Client: The target is the chemotaxis protein CheC from Acidovorax: MTAKLDAEQIDALSEIFNIGVGKAAAAMGRLMHDEVLLSVPHVSIFTVSEAAQQLGAAGSTMHGIRQPFRGVFNGDALLIFPGDKSLEIVRIVAGQSVPGEDLSAIEQDAMSELGNVMLSACLAALADLLGNEFELSPPRVDVGDSRTILGTRIQNHLVVFLHIRFELLSSQIEGFVVFVLNTTSLVALRAAVDRLLGRPVPAD

The starting nanobody is: QVQLVESGGGLVRTGGSLRLSCAASGSTFSGSFTKWYRQAPGLQREWIATILSRGGTLYASSVEGRFTGSRENEETVYLYLNNLEPEDTAVYYCEVYDTNDGESYWGQGTQVTVSS

Predicted starting complex, target first:
């Protein structure tokens, strides 16, 4: 059992997550020439199966752009879109797509680049707030239902699950920005959040 | 601050070729979604190509098969214009999103004129 987050730590984490996703939303709005609205952020400790239930109906196909990160704490950042909107997204950010039902390799590369732009903006803002840097791995595009996107194939373990729903107003596209942290990161996450709150933290 | 400069335009006969470049300069720069547009006199600006940071390319149907984009490095992208036709006469612009400062930049444009 890893350490828990108290209410003040959850509020602080929600606030920094919201600030970071606000930067990602600004980047998306610029690239897509659209206005982005964000929901209230949610921070929970869930099994991966429980987290998947937050993202949509079972069996719905989605595209997830996953970008692992390491730094003050470690995890995966994900940008998730409905599967039937992916060609429209590519057209908006990268120009006209070629005709077809599925994303081509180049169209997947465009989605991956969108994810990198957005998730880098988010993590850069978090790095500034926390006084630390994050190292991002190359993004990957996955296709499947919410369990597939969150990687439930291995085992249901507890994770720290942060998510915000977004909406592109003109395009009428909805999606999620998601952070999934393993519970082994909780000690470092709490220390980083406590530093932001002005609480005493152990010296190393 | 980033400055974006297109070059390589000029006068060429029908069937000829040109290489355009889009070069960014500045203290730090990390470009994404480098896009090429063109605007002929009296017409709206037309998207023609996108070059991704990893080198992938997408093209408008009007130029596919004749134009080829490539990335030299993080700061420089080329657009090769082959088998040019008079209808390709336009000012060509590039636009890039700089992930380092979160801004989009445009060049001033380079003129391409295709004579019969």
């Amino acid at each position: 059992m890893t350490a828990k987050l108290d209410a003040e730590q959850i509020d602080a984490l929600s606030e920094i997550f919201n600030i970071g996703v606000g930067k990602a939303a600004a980047a998306m709005g610029r690239l897509m020439h659209d206005e982005v609205l964000l929901s209230v952020p949610h921070v929970s400790i869930f099994t991966v199966s429980e987290a998947a239930q937050q993202l949509g109906a079972a069996g719905s196909t989605m595209h997830g752009i996953r970008q692992p990160f390491r730094g003050v704490f470690n995890g995966d950042a994900l940008l998730i879109f409905p599967g039937d909107k992916s060609l429209e997204i590519v057209r908006i950010v990268a120009g006209q797509s070629v005709p077809g039902e599925d994303l081509s390799a180049i169209e997947q590369d465009a989605m991956s680049e969108l994810g990198n732009v957005m998730l880098s903006a988010c993590l850069a803002a978090l790095a500034d707030l926390l006084g630390n840097e994050f190292e991002l791995s190359p993004p990957r595009v996955d296709v499947g239902d919410s369990r597939t996107i969150l990687g439930t194939r291995i085992q249901n373990h507890l994770v720290v699950f942060l998510h915000i729903r977004f909406e592109l107003l003109s395009s009428q596209i909805e999606g999620f920005v998601v952070f999934v942290l393993n519970t082994t990161s909780l000690v470092a996450l709490r220390a980083a959040v406590d530093r932001l709150l002005g609480r005493p933290v152990p010296a190393d | 601050q980033v400055q974006l400069v297109e070059s390589g335009g000029g006068l060429v006969r029908t069937g000829g070729s040109l290489r355009l470049s889009c070069a960014a300069s500045g203290s730090t720069f990390s470009g994404s979604f480098t896009k090429w547009y063109r605007q002929a006199p009296g017409l709206q600006r037309e998207w023609i190509a996108t070059i991704l940071s990893r080198g992938g390319t997408l093209y408008a149907s009007s130029v596919e098969g004749r134009f080829t984009g490539s990335r030299e490095n993080e700061e420089t992208v080329y657009l090769y214009l082959n088998n040019l036709e008079p209808e390709d006469t336009a000012v060509y612009y590039c636009e890039v999103y700089d992930t380092n400062d979160g801004e989009s930049y445009w060049g001033q444009g380079t003129q391409v004129t295709v004579s019969s």

Consultant: All structures and binding outcomes here are predictions from computer-built interfaces, not measurements.

Client: Numbering sequentially along each chain, what does the first trial, R54I/G102Y, do to the nanobody?

Consultant: It comes out ahead in the prediction and becomes the parent. In CDR2, R54 only grazes target D109 and E113, whereas I54 rests against D109. In CDR3, Y102 keeps glycine's backbone hydrogen bond to target R30 and adds contact with A27, V117 and A121. Covering that nonpolar patch plausibly helps, though neither change is tested alone.

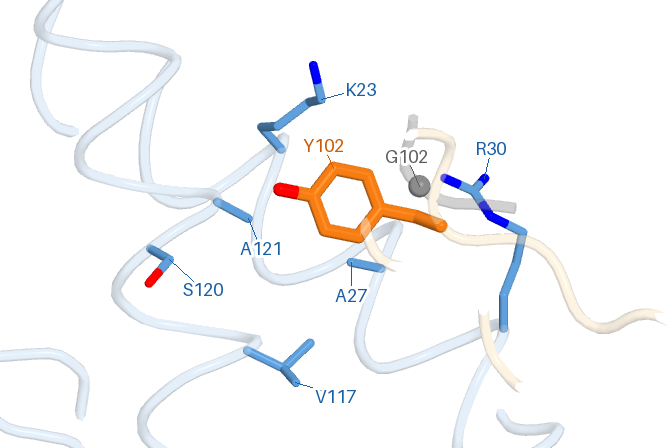
G102Y near target A27, R30, V117 and A121, with the old side chain gray, the new one orange and target residues blue. In every panel, a dashed line is a polar contact in that particular model; the description keeps to bonds found in a majority of the models.

Client: What about S53H in CDR2?

Consultant: It underperforms badly in silico. The parent's S53 hydrogen-bonds to target E113 through both backbone and side chain. A rigid ring may fit poorly there, but the variant has no reliable placement to confirm that.

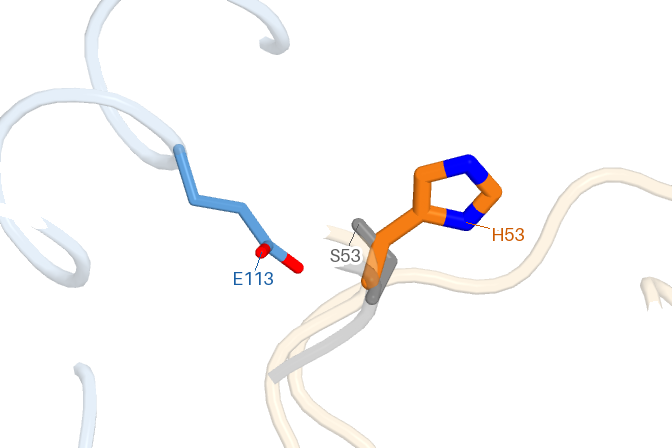
S53H beside target E113.

Client: And its neighbor, L52F?

Consultant: That comes out far behind in the prediction. L52 sits against target D109, A110 and E113 on a helix. Phenylalanine may be too broad for this spot, although its binding pose is uncertain.

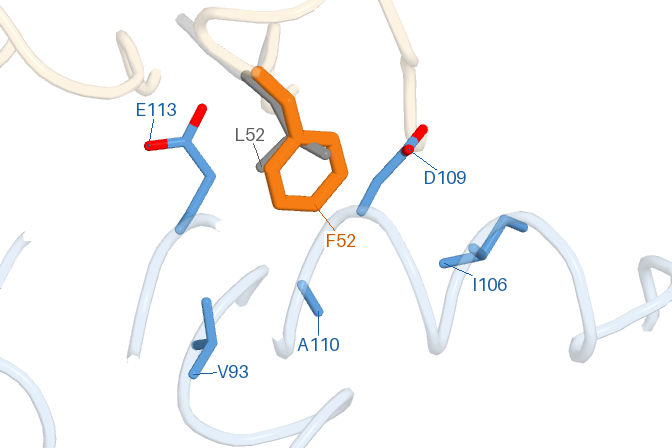
L52F with target V93, I106, D109, A110 and E113.

Client: How does G31P in CDR1 fare?

Consultant: It outperforms the parent in silico and is carried forward. Neither residue makes lasting contact with the target, but nearby binder F33 now reaches target A110. Proline restricts the backbone, so it may steady the loop that presents F33.

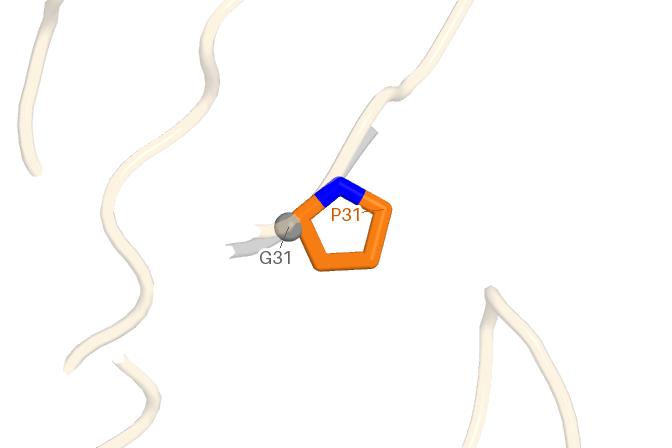
G31P, with no target residue close enough to draw.

Client: Next is T50I/S53D, both in CDR2.

Consultant: The pair falls far behind in the prediction, with no dependable pose. In the parent, T50 touches target A94 and hydrogen-bonds to its backbone. Isoleucine lacks the hydroxyl for that, while D53 would bring negative charge near target E113. Either could be responsible.

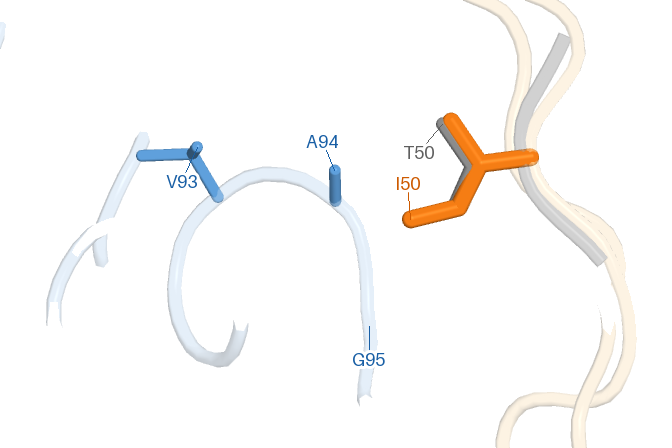
T50I laid onto the earlier design's pose, near target V93, A94 and G95.

Client: What happens with F33Y in CDR1?

Consultant: It underperforms by a wide margin in silico. F33 nestles among target L31, V93, A94, A110, E113 and L114, and its backbone hydrogen-bonds to E113. This largely hydrophobic pocket probably accommodates a hydroxyl poorly, though the variant cannot be placed with confidence.

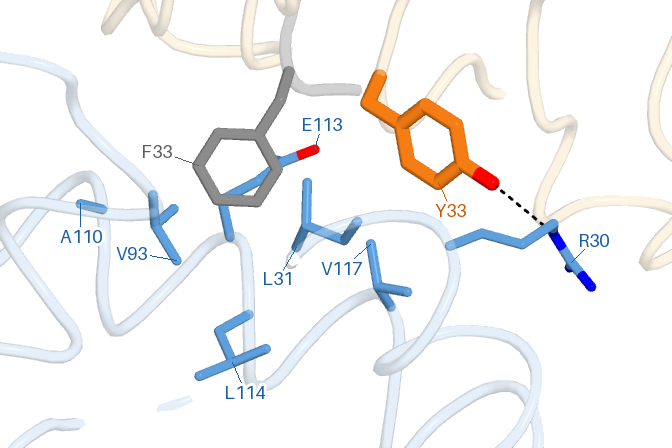
F33Y among target L31, V93, A110, E113 and L114.

Client: And Y97F in CDR3?

Consultant: This comes out ahead in the prediction, giving a new parent. Y97 hydrogen-bonds to the backbone of target A27 and touches R30, L31 and V117. F97 gives up that bond and lies against A27, L31 and V117, nonpolar surroundings that seem to suit a plain ring. Binder Y102 also gains hydrogen bonds to target S120, while losing contact with V117.

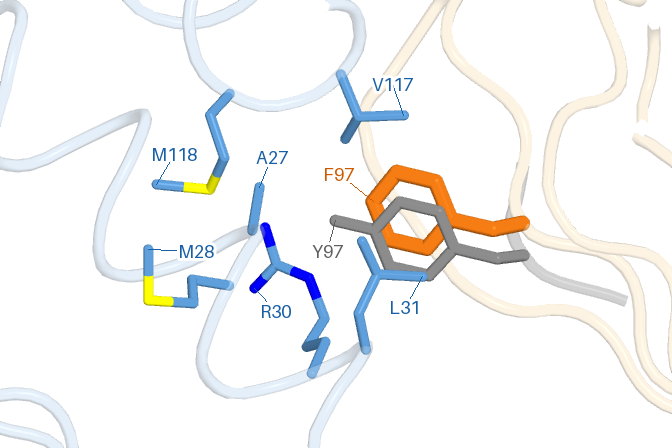
Y97F with target A27, R30, L31 and V117.

Client: What does L52F do on this parent?

Consultant: Again it underperforms heavily in silico. This time there is a pose, with F52 touching target D109, A110 and E113 as leucine does. Elsewhere, binder F33 loses target A110, binder F97 loses A27, and framework W47 shifts from target Q96 to S97. Despite some new contacts, the larger ring seems to disturb the overall fit.

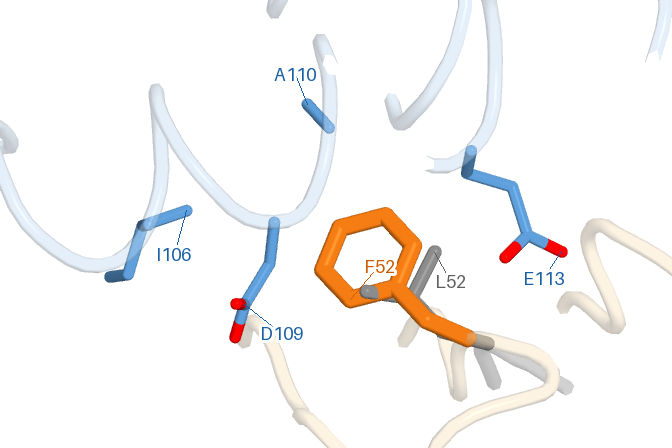
L52F beside target I106, D109, A110 and E113.

Client: How about S53R?

Consultant: It comes out level in the prediction, so the parent stays. R53 keeps the backbone hydrogen bond to target E113 but loses serine's side-chain bond, and no salt bridge appears. Size alone therefore cannot explain the histidine result. Arginine's flexibility may let it stay out of the way.

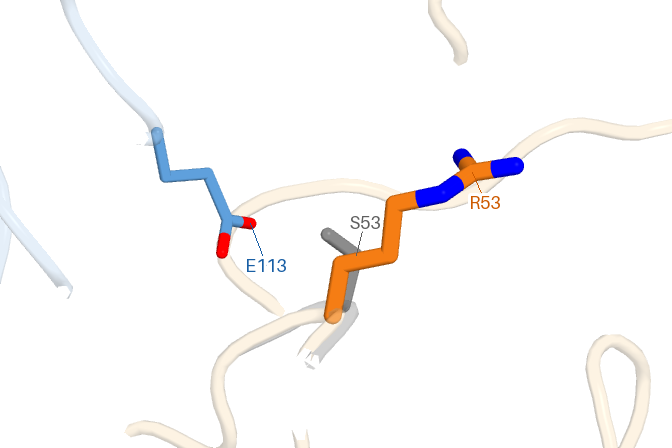
S53R beside target E113.

Client: What of L52Y/Y59M in CDR2?

Consultant: In silico it underperforms severely, and its placement is unresolved. The parent's Y59 only brushes target Q96, whereas L52 is seated against D109, A110 and E113. Another ring at 52 is the likelier culprit given L52F, but the methionine may contribute.

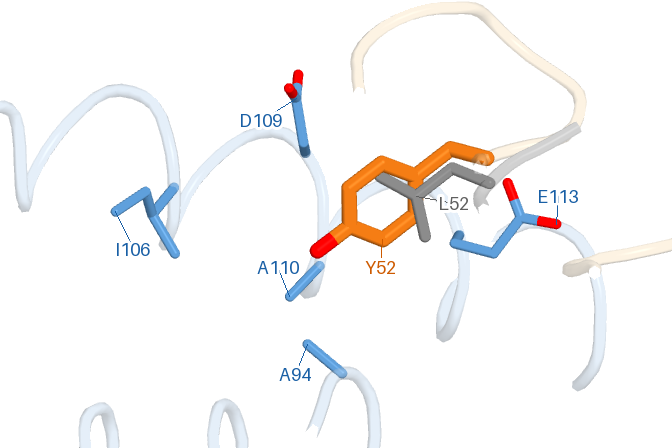
L52Y near target A94, I106, D109, A110 and E113.

Client: And L58A/Y59H in the same loop?

Consultant: The prediction puts it far behind. L58 leans on target Q96 and I106, while the shorter alanine just skims A94. H59 stays as marginal to target Q96 as tyrosine. Losing leucine's coverage is a plausible cause, though the changes are not separated.

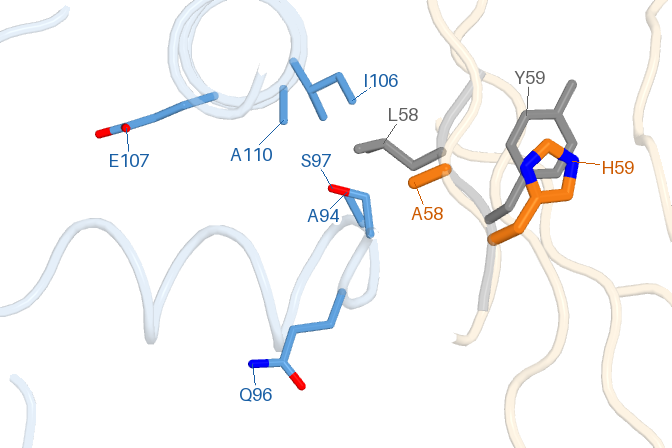
L58A/Y59H with target A94, Q96, S97 and I106.

Client: What does T50R do?

Consultant: It underperforms sharply in silico and yields no trustworthy pose. Threonine fits against target A94 and hydrogen-bonds to its backbone. A long, charged side chain probably cannot reproduce that close arrangement.

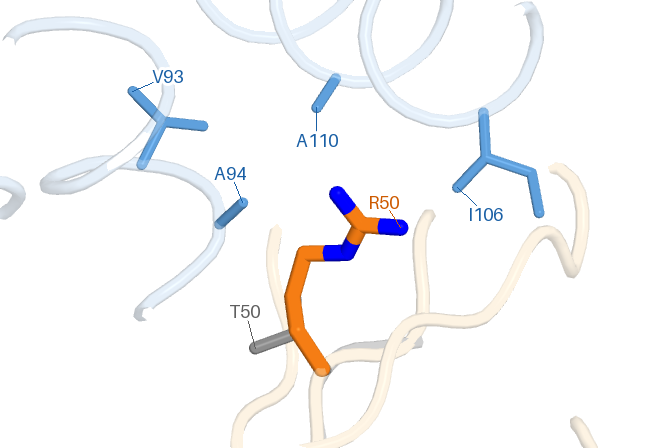
T50R near target V93, A94, I106 and A110.

Client: How does F33N/L58V compare?

Consultant: It lands far behind in the prediction, also without a credible placement. Asparagine replaces the ring in the pocket of target L31, V93 and L114 with a small polar group, and valine shortens the side chain reaching target Q96 and I106. Both may weaken the packing.

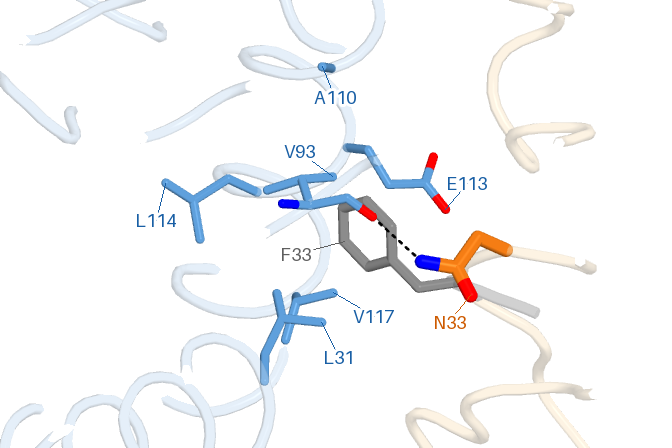
F33N among target L31, V93, A110, E113 and L114.

Client: What about S32V/Y102L, spanning CDR1 and CDR3?

Consultant: It underperforms the parent in silico. V32 touches target E113 and V117 but lacks serine's hydrogen bond to E113. L102 retains contact with target A27 and A121 and the backbone bond to R30, yet loses tyrosine's hydrogen bonds to S120 and A121. Binder E103's salt bridge with target R30 also disappears, so several losses could matter.

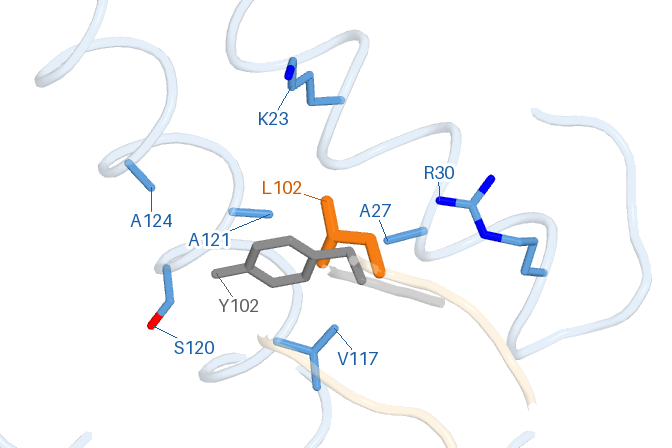
Y102L with target A27, R30, V117, S120 and A121.

Client: And E95Q/Y102K in CDR3?

Consultant: That pair comes out behind in the prediction. Binder E95 is only fleetingly near target H33, and Q95 has no persistent contact. Like leucine, K102 keeps target A27, A121 and R30 but drops the hydrogen bonds to S120 and A121. Together these trials suggest that tyrosine suits this surface, although neither isolates it.

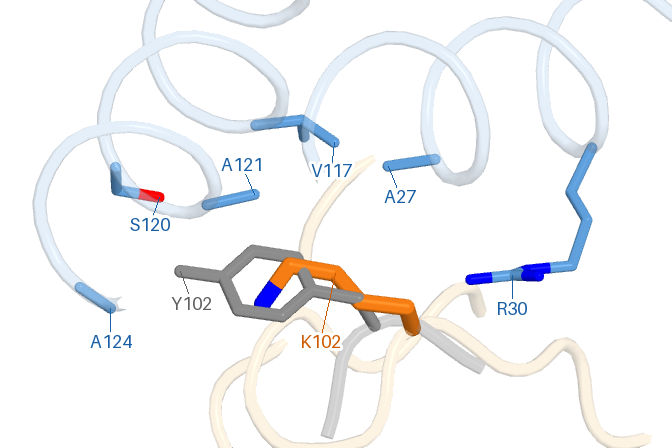
Y102K with target A27, R30, V117, S120 and A121.

Client: What comes of S32A/S53T?

Consultant: It outperforms the parent in silico and replaces it. Both positions lose their side-chain hydrogen bonds to target E113, though A32 still touches it and T53 keeps its backbone bond. Binder I54 gains a backbone bond to E113 and contact with target S112, while binder Y102 loses its bond to the S120 side chain. CDR2 may settle better against the helix, but the credit belongs to the pair.

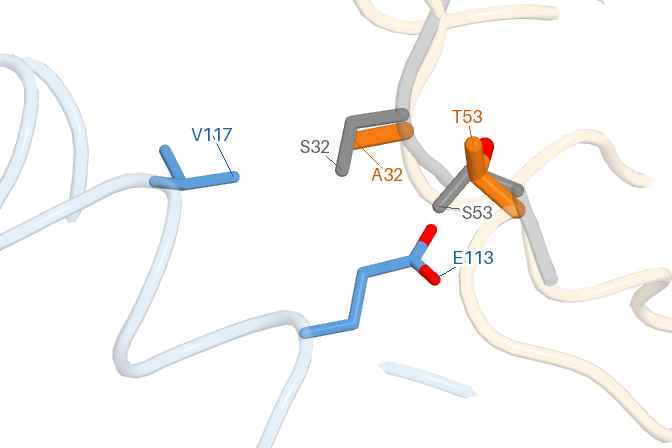
S32A/S53T near target E113 and V117.

Client: And T57Y in CDR2?

Consultant: It comes out behind in the prediction, so T57 stays. Either residue makes only glancing contact with target I106. Binder E103 loses its salt bridge to target R30, a distant effect that the local contacts do not explain.

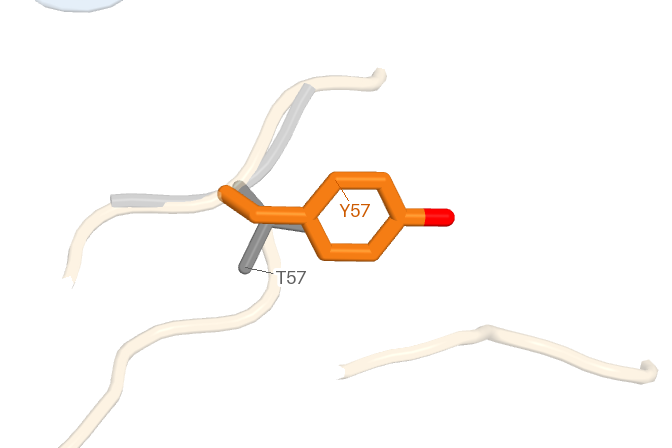
T57Y, with no target residue near enough to show.

Client: Which design is best overall, and what does this target want?

Consultant: The best carries G31P/S32A/S53T/R54I/Y97F/G102Y. It comes out far ahead of the start in the prediction, with a confidently modelled interface.

Its sequence is: QVQLVESGGGLVRTGGSLRLSCAASGSTFSPAFTKWYRQAPGLQREWIATILTIGGTLYASSVEGRFTGSRENEETVYLYLNNLEPEDTAVYYCEVFDTNDYESYWGQGTQVTVSS

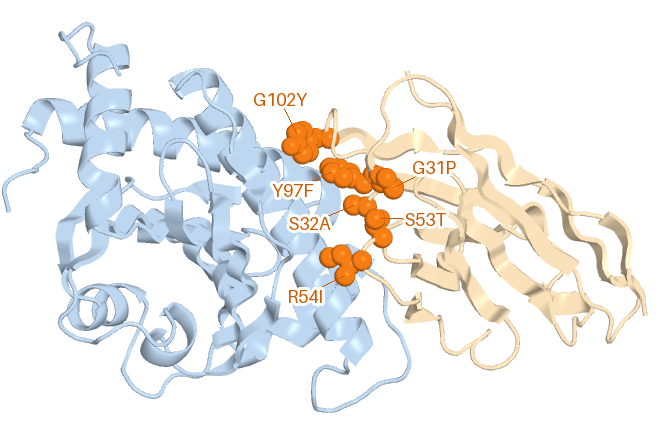
The final complex, with the target pale blue, the binder pale orange and side chains that differ from the start as orange spheres.

Consultant: The predictions favor plain phenylalanine rings at binder 33, in the pocket of target L31, V93 and L114, and at 97, against target A27, L31 and V117. Beside them, binder Y102 covers target A27 and A121, and binder E103 pairs with target R30.

Along the helix bearing target E113, they favor nonbulky A32 and T53, aliphatic L52 and I54, and backbone hydrogen bonds from binder 33, 53 and 54, with proline at 31 possibly steadying CDR1. Binder K35 and T50 supply hydrogen bonds to the backbone of target V93 and A94, W47 covers target A94 to Q96, and L58 reaches target I106.

They disfavor rings at binder 52, histidine at 53, arginine at 50 and tyrosine at 33 or 57. On the weaker evidence of paired changes, they also discourage shortening L58, replacing Y102 or putting an acid at 53.